Side-chain changes in a nanobody designed against a tetratricopeptide repeat protein

The starting design is a nanobody (VHH) that sets all three CDR loops against a mostly helical surface of a tetratricopeptide repeat protein from Nitrososphaeria. Nothing here comes from a binding experiment: structures and outcomes alike are predictions.

Target sequence: MGFFDKLKKSVEIKQAQIDSKKNQKVLEKIPKLQKQLEENPKNFDLVYQLYGCYVDLSDSEKKIECLKKMHALKPKDSFPLSQLASIYYSEIQDSEKGKFYQDKANKINSNKFL

Starting nanobody: QVQLQESGGGLVQAGGSLRLSCTYSGQIRFNELFGWFRQAPGKERETVATIYVNGVVSQYADAVKGRFTISRDNAKDTVYLEMNSLKPEDTAVYYCASRRYSPSSTDWDNWGQGTQVTVSS

Modelled complex:
């Protein structure tokens, strides 16, 4: 193992330690948000904050769950649909669903007035 | 914090085309939006087009639909505004801006310095 291979491994270990600390903070935040959502289940901002937590954890299934709820709460907001399209295209690699959500987002955007 | 730098402005005859570029750097997150704005002399700044960082277009102003295209090249950290069929009314300083999506605010926090576009008749 050469010098550059050892340097690359050291950087990878450092990054994994940073990611683990970030994940621990996020894992502590999720139960607090879930409790707030039990008390106010239609609060869009709380669902959005929870979505951000699952982005940080790279949890595709929980990200999708949050985005579908965000879309249901604000049907005229194209942001959740744009995020769903990206997840299905890039993370799940299901181009049919990617196109489905992309087309829905585009329809909302083309229908905006003022 | 996001830093933005516009380029590509200039003088063009009516009916002509220009492509503006906005190179960005800094902390970009999944919920970033980029926008092109313009301000003509004596007028208020107005939105031209907006795009999510994932490449989904969010908005076009009615006045530019069908003539302007916003796009993003993630490999180059650059947002473009491709302007076709230019009219004298398009004369303005064009600004690149960014913000993070928020359910409660549409404030744009980061601004470039602007680039002049002048369309002669």
């Amino acid at each position: 193992m050469g010098f550059f291979d050892k340097l690359k491994k050291s950087v990878e270990i450092k990054q994994a330690q940073i990611d683990s600390k970030k994940n621990q903070k996020v894992l502590e935040k999720i139960p607090k948000l879930q409790k707030q959502l039990e008390e106010n289940p239609k609060n869009f901002d709380l669902v959005y904050q929870l979505y951000g937590c699952y982005v940080d954890l790279s949890d595709s299934e929980k990200k999708i769950e949050c985005l579908k709820k965000m879309h249901a709460l604000k049907p005229k907001d194209s942001f959740p649909l744009s995020q769903l399209a990206s997840i299905y295209y890039s993370e799940i690699q299901d181009s049919e669903k990617g196109k489905f959500y992309q087309d829905k987002a585009n329809k909302i955007n083309s229908n905006k007035f003022l | 914090q996001v830093q933005l730098q516009e380029s590509g402005g200039g003088l063009v005859q009516a009916g002509g085309s220009l492509r503006l570029s906005c190179t960005y750097s800094g902390q970009i997150r999944f919920n970033e939006l980029f926008g092109w704005f313009r301000q003509a002399p004596g007028k208020e700044r107005e939105t031209v087009a907006t795009i999510y960082v994932n490449g989904v277009v969010s908005q076009y102003a009615d006045a530019v639909k069908g003539r302007f295209t916003i796009s993003r090249d993630n490999a180059k950290d650059t947002v473009y505004l491709e302007m076709n069929s230019l009219k004298p009314e398009d004369t303005a300083v064009y600004y690149c801006a960014s913000r993070r999506y928020s359910p409660s605010s549409t404030d744009w926090d980061n601004w470039g310095q602007g680039t002049q576009v002048t369309v002669s008749s």

Numbering runs sequentially along each chain, with no antibody scheme. In CDR1, Arg29 forms a salt bridge with target Asp56, Phe30 lies across target Tyr51, Gly52, Val55 and Phe79, and Asn31 hydrogen-bonds to target Tyr48. In CDR2, Tyr52, Asn54 and Val56 gather around target Ser82, while the Val57 backbone bonds to target Asn109. CDR3 places Tyr101 against target Tyr48, Asp77 and Phe79, and Pro103 against target Phe44 and Tyr48.

The first variant, Tyr101→Phe, ranks far worse than the starting design. The tyrosine hydrogen-bonds to target Asp77, in a loop, while its ring rests against the target's Tyr48 and Phe79. Phenylalanine keeps the ring and lacks only the hydroxyl, yet the nanobody can no longer be placed reliably. That suggests the bond from hydroxyl to carboxylate matters a great deal.

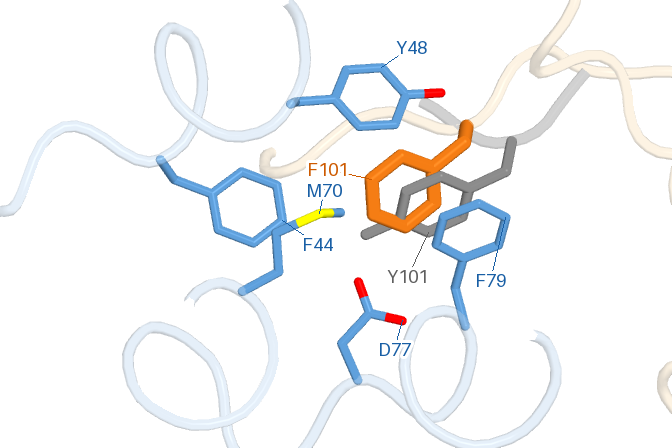
Tyr101→Phe, with the old side chain in gray, the new one in orange, and target residues including Tyr48, Asp77 and Phe79 in blue. These views use one predicted model apiece and draw its polar contacts as dashes; a bond that most other predictions lack is treated as absent in the text.

Phe30→Ile is predicted to bind much more weakly. Phenylalanine covers the target's Tyr51, Gly52, Val55 and Phe79, whereas the isoleucine variant has no dependable binding geometry. A glycine in a helix leaves a shallow space that suits a flat ring, and a shorter, branched side chain probably fills it poorly.

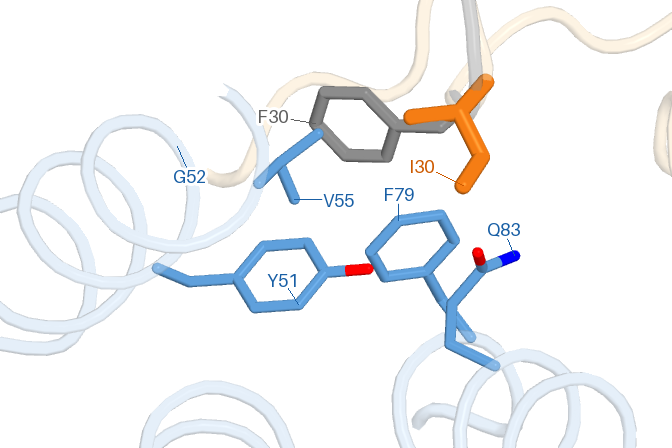
Phe30→Ile beside target Tyr51, Gly52, Val55 and Phe79.

With Val56→Ile/Ser58→Gln in CDR2, predicted affinity increases. Ile56 keeps valine's contact with target Ser82 and, with its extra carbon, also reaches target Gln102. Ser58 only grazes target Asn109, but Gln58 makes a backbone hydrogen bond to it. Either mutation could be responsible, and both are carried forward in the parent sequence, the running best on which variants are built and judged.

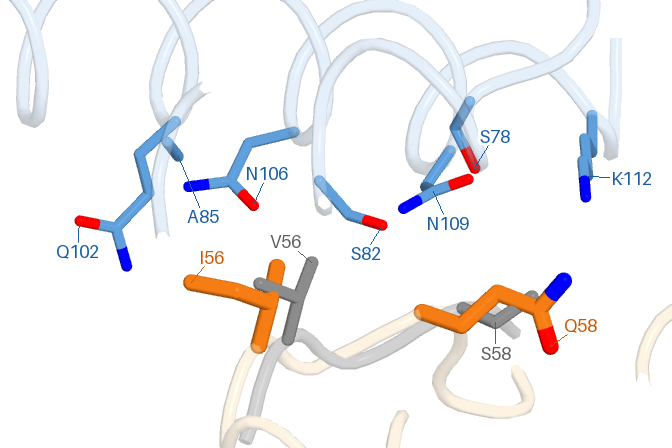
Val56→Ile/Ser58→Gln with target residues including Ser82, Gln102 and Asn109.

Asn31→Met in CDR1 underperforms the new parent sequence in silico by a wide margin. Asparagine hydrogen-bonds to target Tyr48 and leans on target Phe79. Methionine is longer and a poor hydrogen-bond partner, which may explain the drop, although the modelled complex is too uncertain to show its contacts.

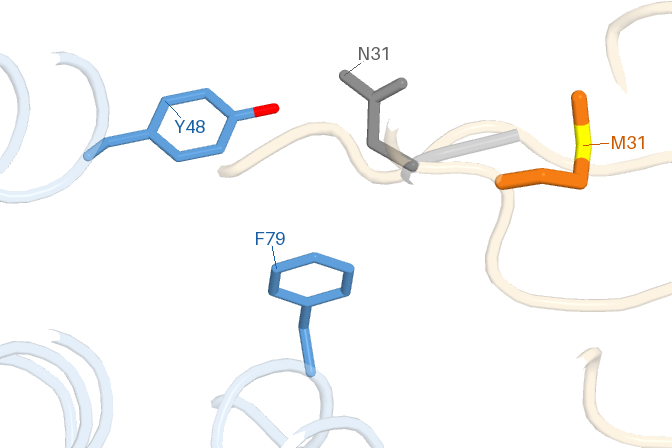
Asn31→Met next to target Tyr48 and Phe79.

Phe30→Pro ranks worse. In the parent sequence the ring touches target Tyr48, Tyr51, Gly52, Val55 and Phe79, and proline gives all that up for a faint contact with target Gln83. A new hydrogen bond from binder Tyr52 to the backbone of target Phe79 apparently does not compensate. The contacts don't explain why proline costs less than isoleucine.

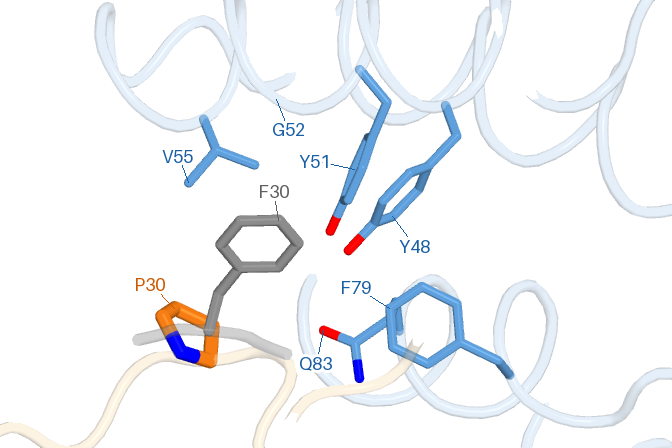
Phe30→Pro with target Tyr48, Tyr51, Gly52, Val55, Phe79 and Gln83.

Predicted affinity decreases sharply with Asn31→Tyr. A ring might seem a natural neighbour for target Tyr48 and Phe79, which asparagine contacts, but no convincing bound arrangement emerges. Tyrosine is probably too bulky here, and its hydroxyl sits too far from the backbone to stand in for the amide.

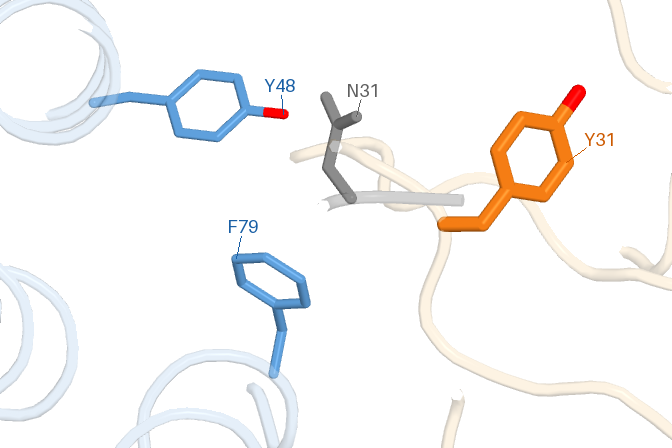
Asn31→Tyr alongside target Tyr48 and Phe79.

Asn31→Leu is predicted to diminish binding greatly, and it leaves the nanobody's placement unresolved. Leucine is close to asparagine in size and branching but cannot make the side-chain hydrogen bond to target Tyr48. Taken with methionine and tyrosine, this points to a need for something both compact and polar.

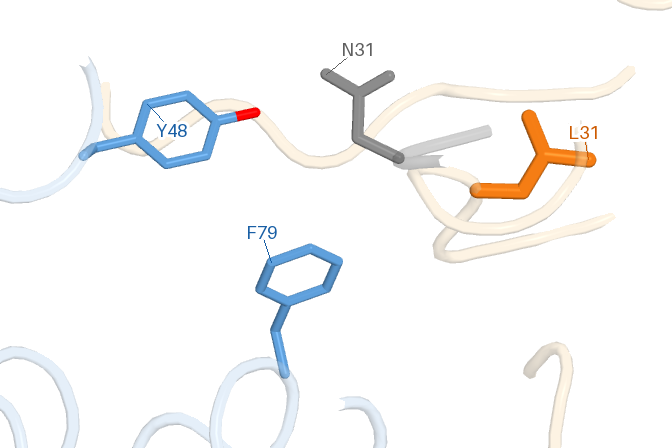
Asn31→Leu near target Tyr48 and Phe79.

Tyr101→Arg ranks far below the parent sequence. There, tyrosine nestles among target Phe44, Tyr48 and Phe79 while bonding to target Asp77. Arginine could in principle pair with that aspartate, but the variant yields no trustworthy complex. A flexible, charged donor seems a poor substitute for a hydroxyl held on a rigid ring.

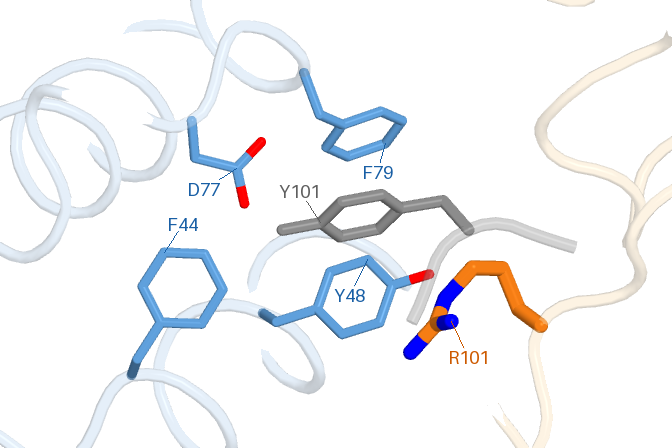
Tyr101→Arg, laid onto the parent's pose, with target Phe44, Tyr48, Asp77 and Phe79.

Asn54→Gly in CDR2 is predicted to bind more tightly. Asparagine hydrogen-bonds to the backbone of target Ser82 and rests on target Ser86, while glycine merely brushes Ser86. The gains appear elsewhere: binder Phe30 makes a backbone hydrogen bond to target Gln83, and binder Ile56 meets target Ala85. Glycine's small size and backbone freedom may let the loops settle more favorably against this helix. Gly54 joins Ile56 and Gln58 in the parent sequence.

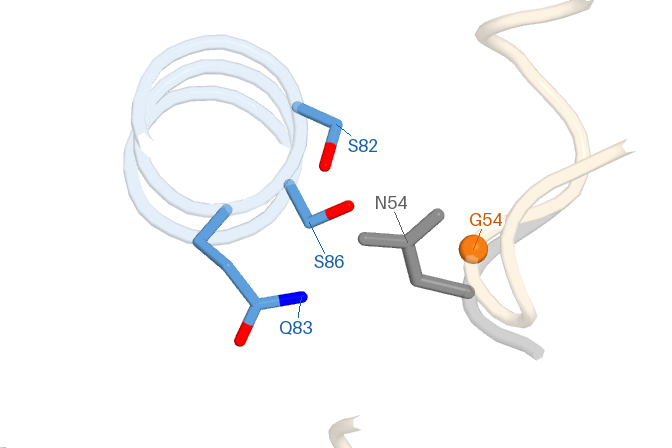
Asn54→Gly facing target Ser82, Gln83 and Ser86.

Asn31→Asp/Val57→Ile underperforms this parent sequence in silico. Asp31 retains the hydrogen bond to target Tyr48 and the contact with target Phe79. Val57 by now sits against target Ser82 and Ala105, and isoleucine adds target Gln102. Other contacts appear too, but binder Gln58 loses its backbone bond to target Asn109 and binder Gln59 leaves target Leu114. The cost could come from that CDR2 shift or from putting a charge beside aromatic rings.

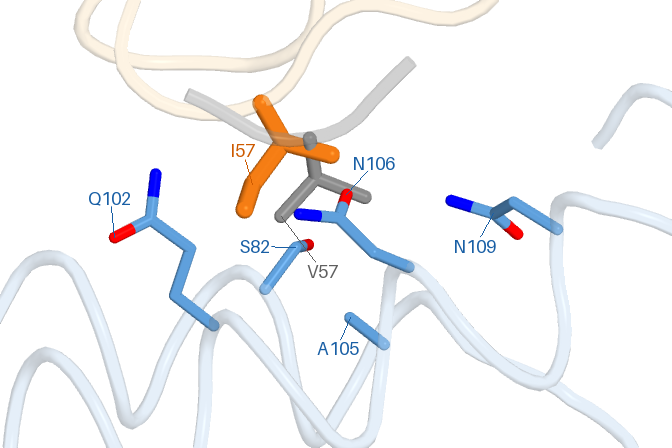
Val57→Ile with target Ser82, Gln102, Ala105, Asn106 and Asn109.

For Phe30→Ile/Tyr101→Leu, predicted affinity falls steeply. The variant removes the ring lying on target Tyr51 and Val55 as well as the tyrosine that bonds to target Asp77, and its binding mode is uncertain. Phe30→Ile is already very costly alone in the starting design, so this says little about leucine itself.

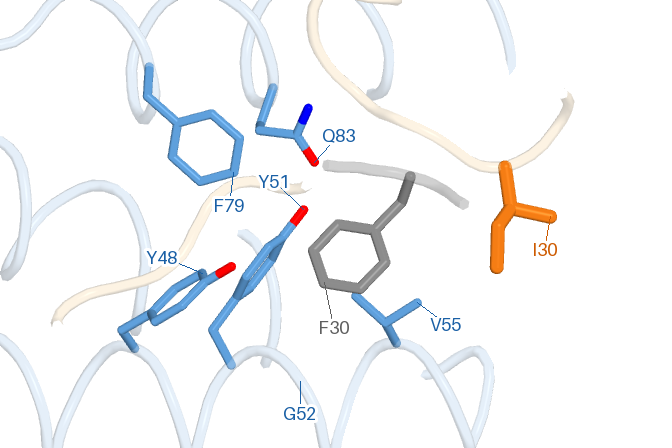
Phe30→Ile, superposed on the parent's pose, with target residues including Tyr51, Val55 and Phe79.

Ile56→Val/Tyr101→Leu ranks much worse, with no reliable structure from which to read new contacts. In the parent sequence, Ile56 touches target Ala85, Tyr89 and Gln102, and valine has less reach. Leucine at 101 offers neither an aromatic ring nor a donor for target Asp77. The earlier single mutations make 101 the likelier culprit, though this pair cannot establish that.

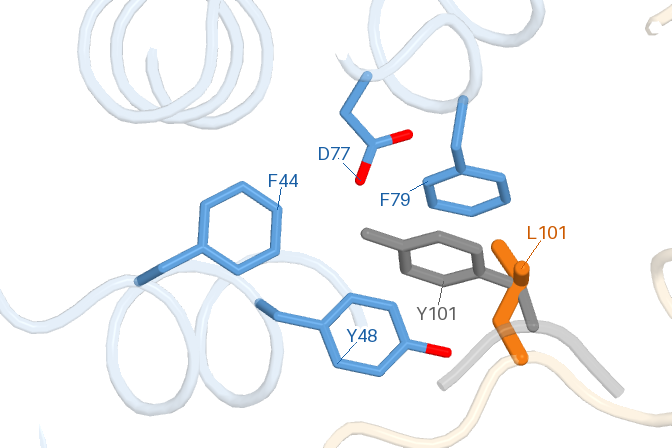
Tyr101→Leu, laid onto the parent's pose, among target Phe44, Tyr48, Asp77 and Phe79.

Tyr52→Ala/Pro103→Met is predicted to bind far more weakly. Tyr52 lies along target Ser78, Phe79 and Ser82, hydrogen-bonding to Ser78 and the Phe79 backbone, while Pro103 rests against target Phe44 and Tyr48. The variant finds no well-defined position on the target. Alanine removes most of a contact surface and methionine may loosen CDR3, so either could contribute.

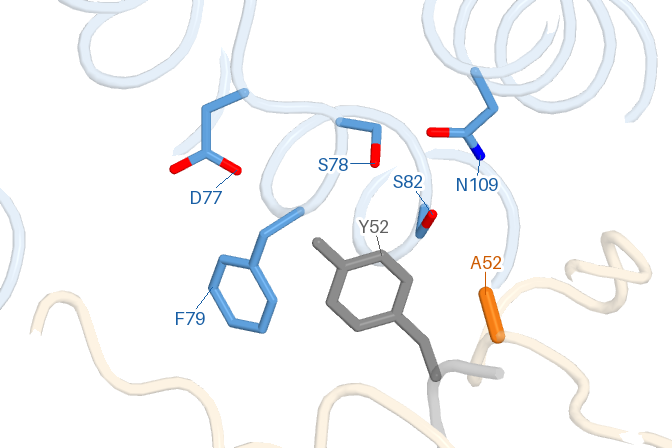
Tyr52→Ala with target residues including Ser78, Phe79 and Ser82.

Val57→Thr/Tyr101→Trp underperforms heavily in silico. Thr57 keeps valine's contacts, adds a hydrogen bond to target Ser82 and reaches target Gln102. Trp101 preserves tyrosine's packing partners and the backbone bond to target Tyr48, but lacks the hydrogen bond to target Asp77. That loss fits the phenylalanine result and may outweigh the added contacts, although tryptophan's bulk or the threonine could also be to blame.

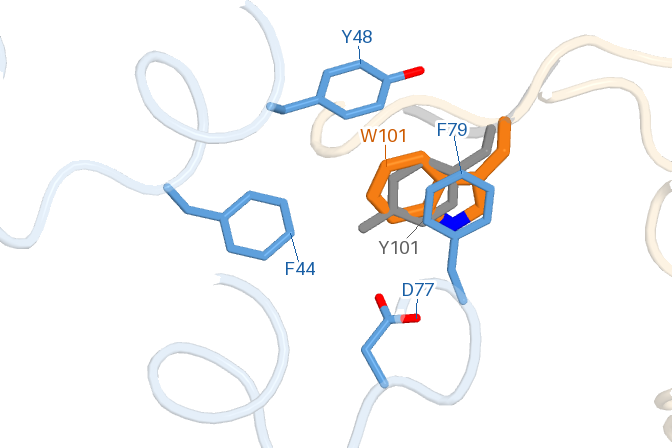
Tyr101→Trp amid target Phe44, Tyr48, Asp77 and Phe79.

Gly54→Ser/Gln58→Thr is predicted to diminish binding. Where glycine brushes target Ser86, serine adds only glancing contacts with target Ser82 and Gln83. Gln58 in the parent sequence makes backbone hydrogen bonds to target Asn106 and Asn109, which Thr58 loses. Binder Ile56 also leaves target Ala85, a contact that arrived with Gly54. Both mutations plausibly alter how the CDR2 backbone lies.

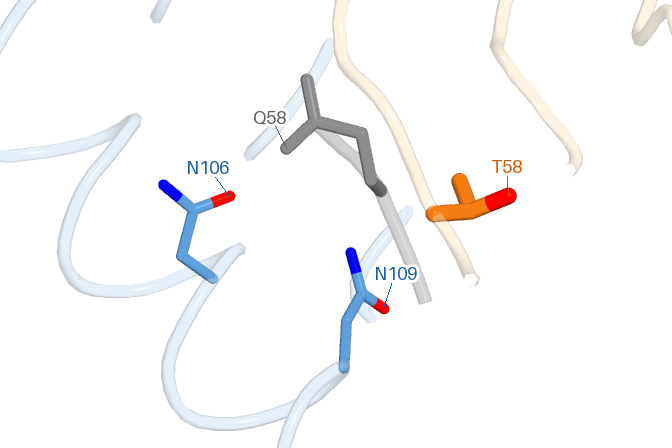
Gln58→Thr beside target Asn106 and Asn109.

Tyr52→Phe/Gln58→Pro ranks about level with the parent sequence, which is retained. Phe52 stays against target Ser78, Phe79 and Ser82 without tyrosine's hydrogen bonds. Pro58 keeps the backbone bond to target Asn109 and drops the one to Asn106. Unless the mutations offset each other, the ring seems to matter more than the hydroxyl at 52, and the glutamine side chain at 58 looks replaceable.

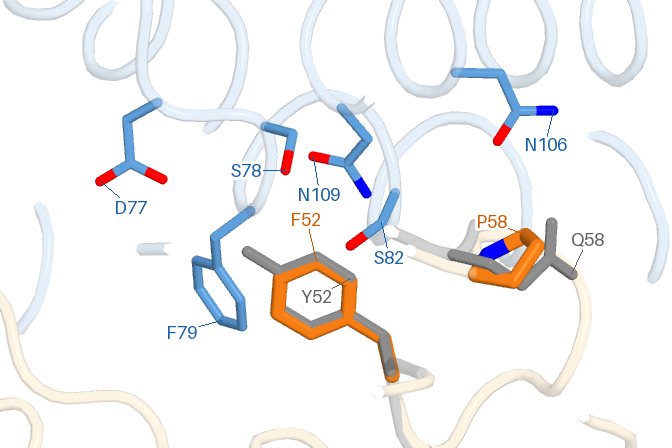
Tyr52→Phe/Gln58→Pro with target residues including Ser78, Phe79, Asn106 and Asn109.

A large decrease in predicted affinity follows Tyr101→Ser/Pro103→Ala. Both original residues press against target Phe44 and Tyr48, and the smaller replacements give no credible docked arrangement. Serine has a hydroxyl, but without the ring it probably cannot reach target Asp77 or fill the space. The share owed to losing proline is unknown.

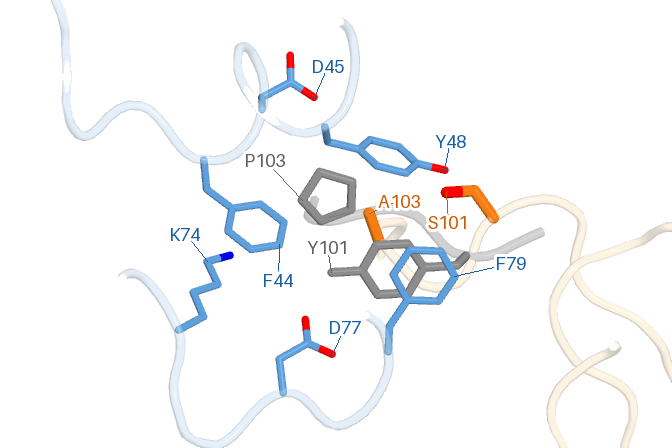
Tyr101→Ser/Pro103→Ala, overlaid on the parent's pose, with target residues including Phe44, Tyr48 and Asp77.

Val57→Ile/Tyr101→Ile ranks far worse, and its contacts cannot be assigned with confidence. Ile57 enlarges the side chain facing target Ser82 and Ala105, while Ile101 gives up the ring and the hydroxyl that engages target Asp77. The earlier variant containing Ile57 still forms a defined complex, so position 101 is the more probable cause.

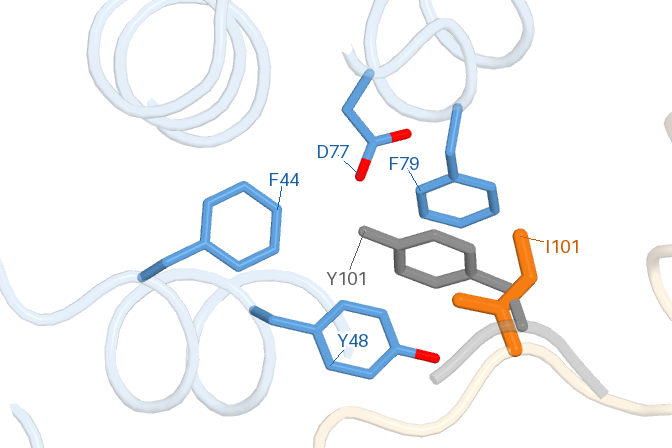
Tyr101→Ile, laid onto the parent's pose, with target Phe44, Tyr48, Asp77 and Phe79.

The best design overall carries Asn54→Gly/Val56→Ile/Ser58→Gln. It ranks better than the starting nanobody, and its interface is predicted with moderate confidence.

Final nanobody: QVQLQESGGGLVQAGGSLRLSCTYSGQIRFNELFGWFRQAPGKERETVATIYVGGIVQQYADAVKGRFTISRDNAKDTVYLEMNSLKPEDTAVYYCASRRYSPSSTDWDNWGQGTQVTVSS

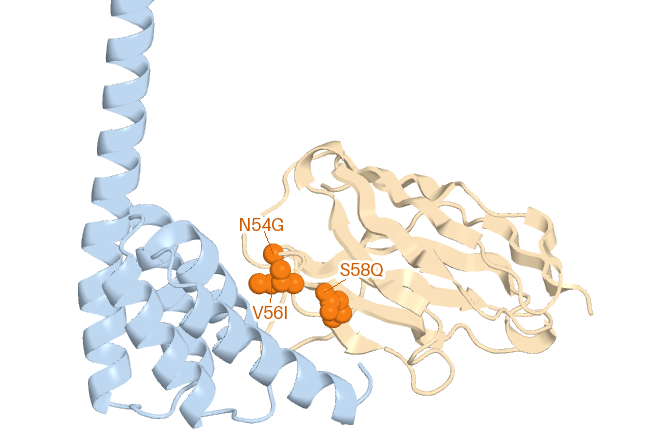
The whole final complex, with the target in pale blue, the nanobody in pale orange and the side chains that differ from the start as orange spheres.

The predictions favor a binder that holds the target's aromatic surface around Tyr48 and Phe79 through binder positions 30, 31 and 101. That means a flat ring at 30, a compact polar side chain at 31, preferably asparagine, and tyrosine at 101, which combines aromatic packing with a hydrogen bond to target Asp77. Every variant lacking that tyrosine ranks far worse. An aromatic ring at 52 and proline at 103 also look worth keeping, though the evidence comes only from paired mutations.

The predicted gains lie in CDR2: glycine at 54, and the pairing of isoleucine at 56, near target Ala85, Tyr89 and Gln102, with a residue at 58 whose backbone can bond to target Asn109. The predictions argue against replacing Tyr101, trading Phe30 for isoleucine or proline, and putting bulky or nonpolar side chains at 31.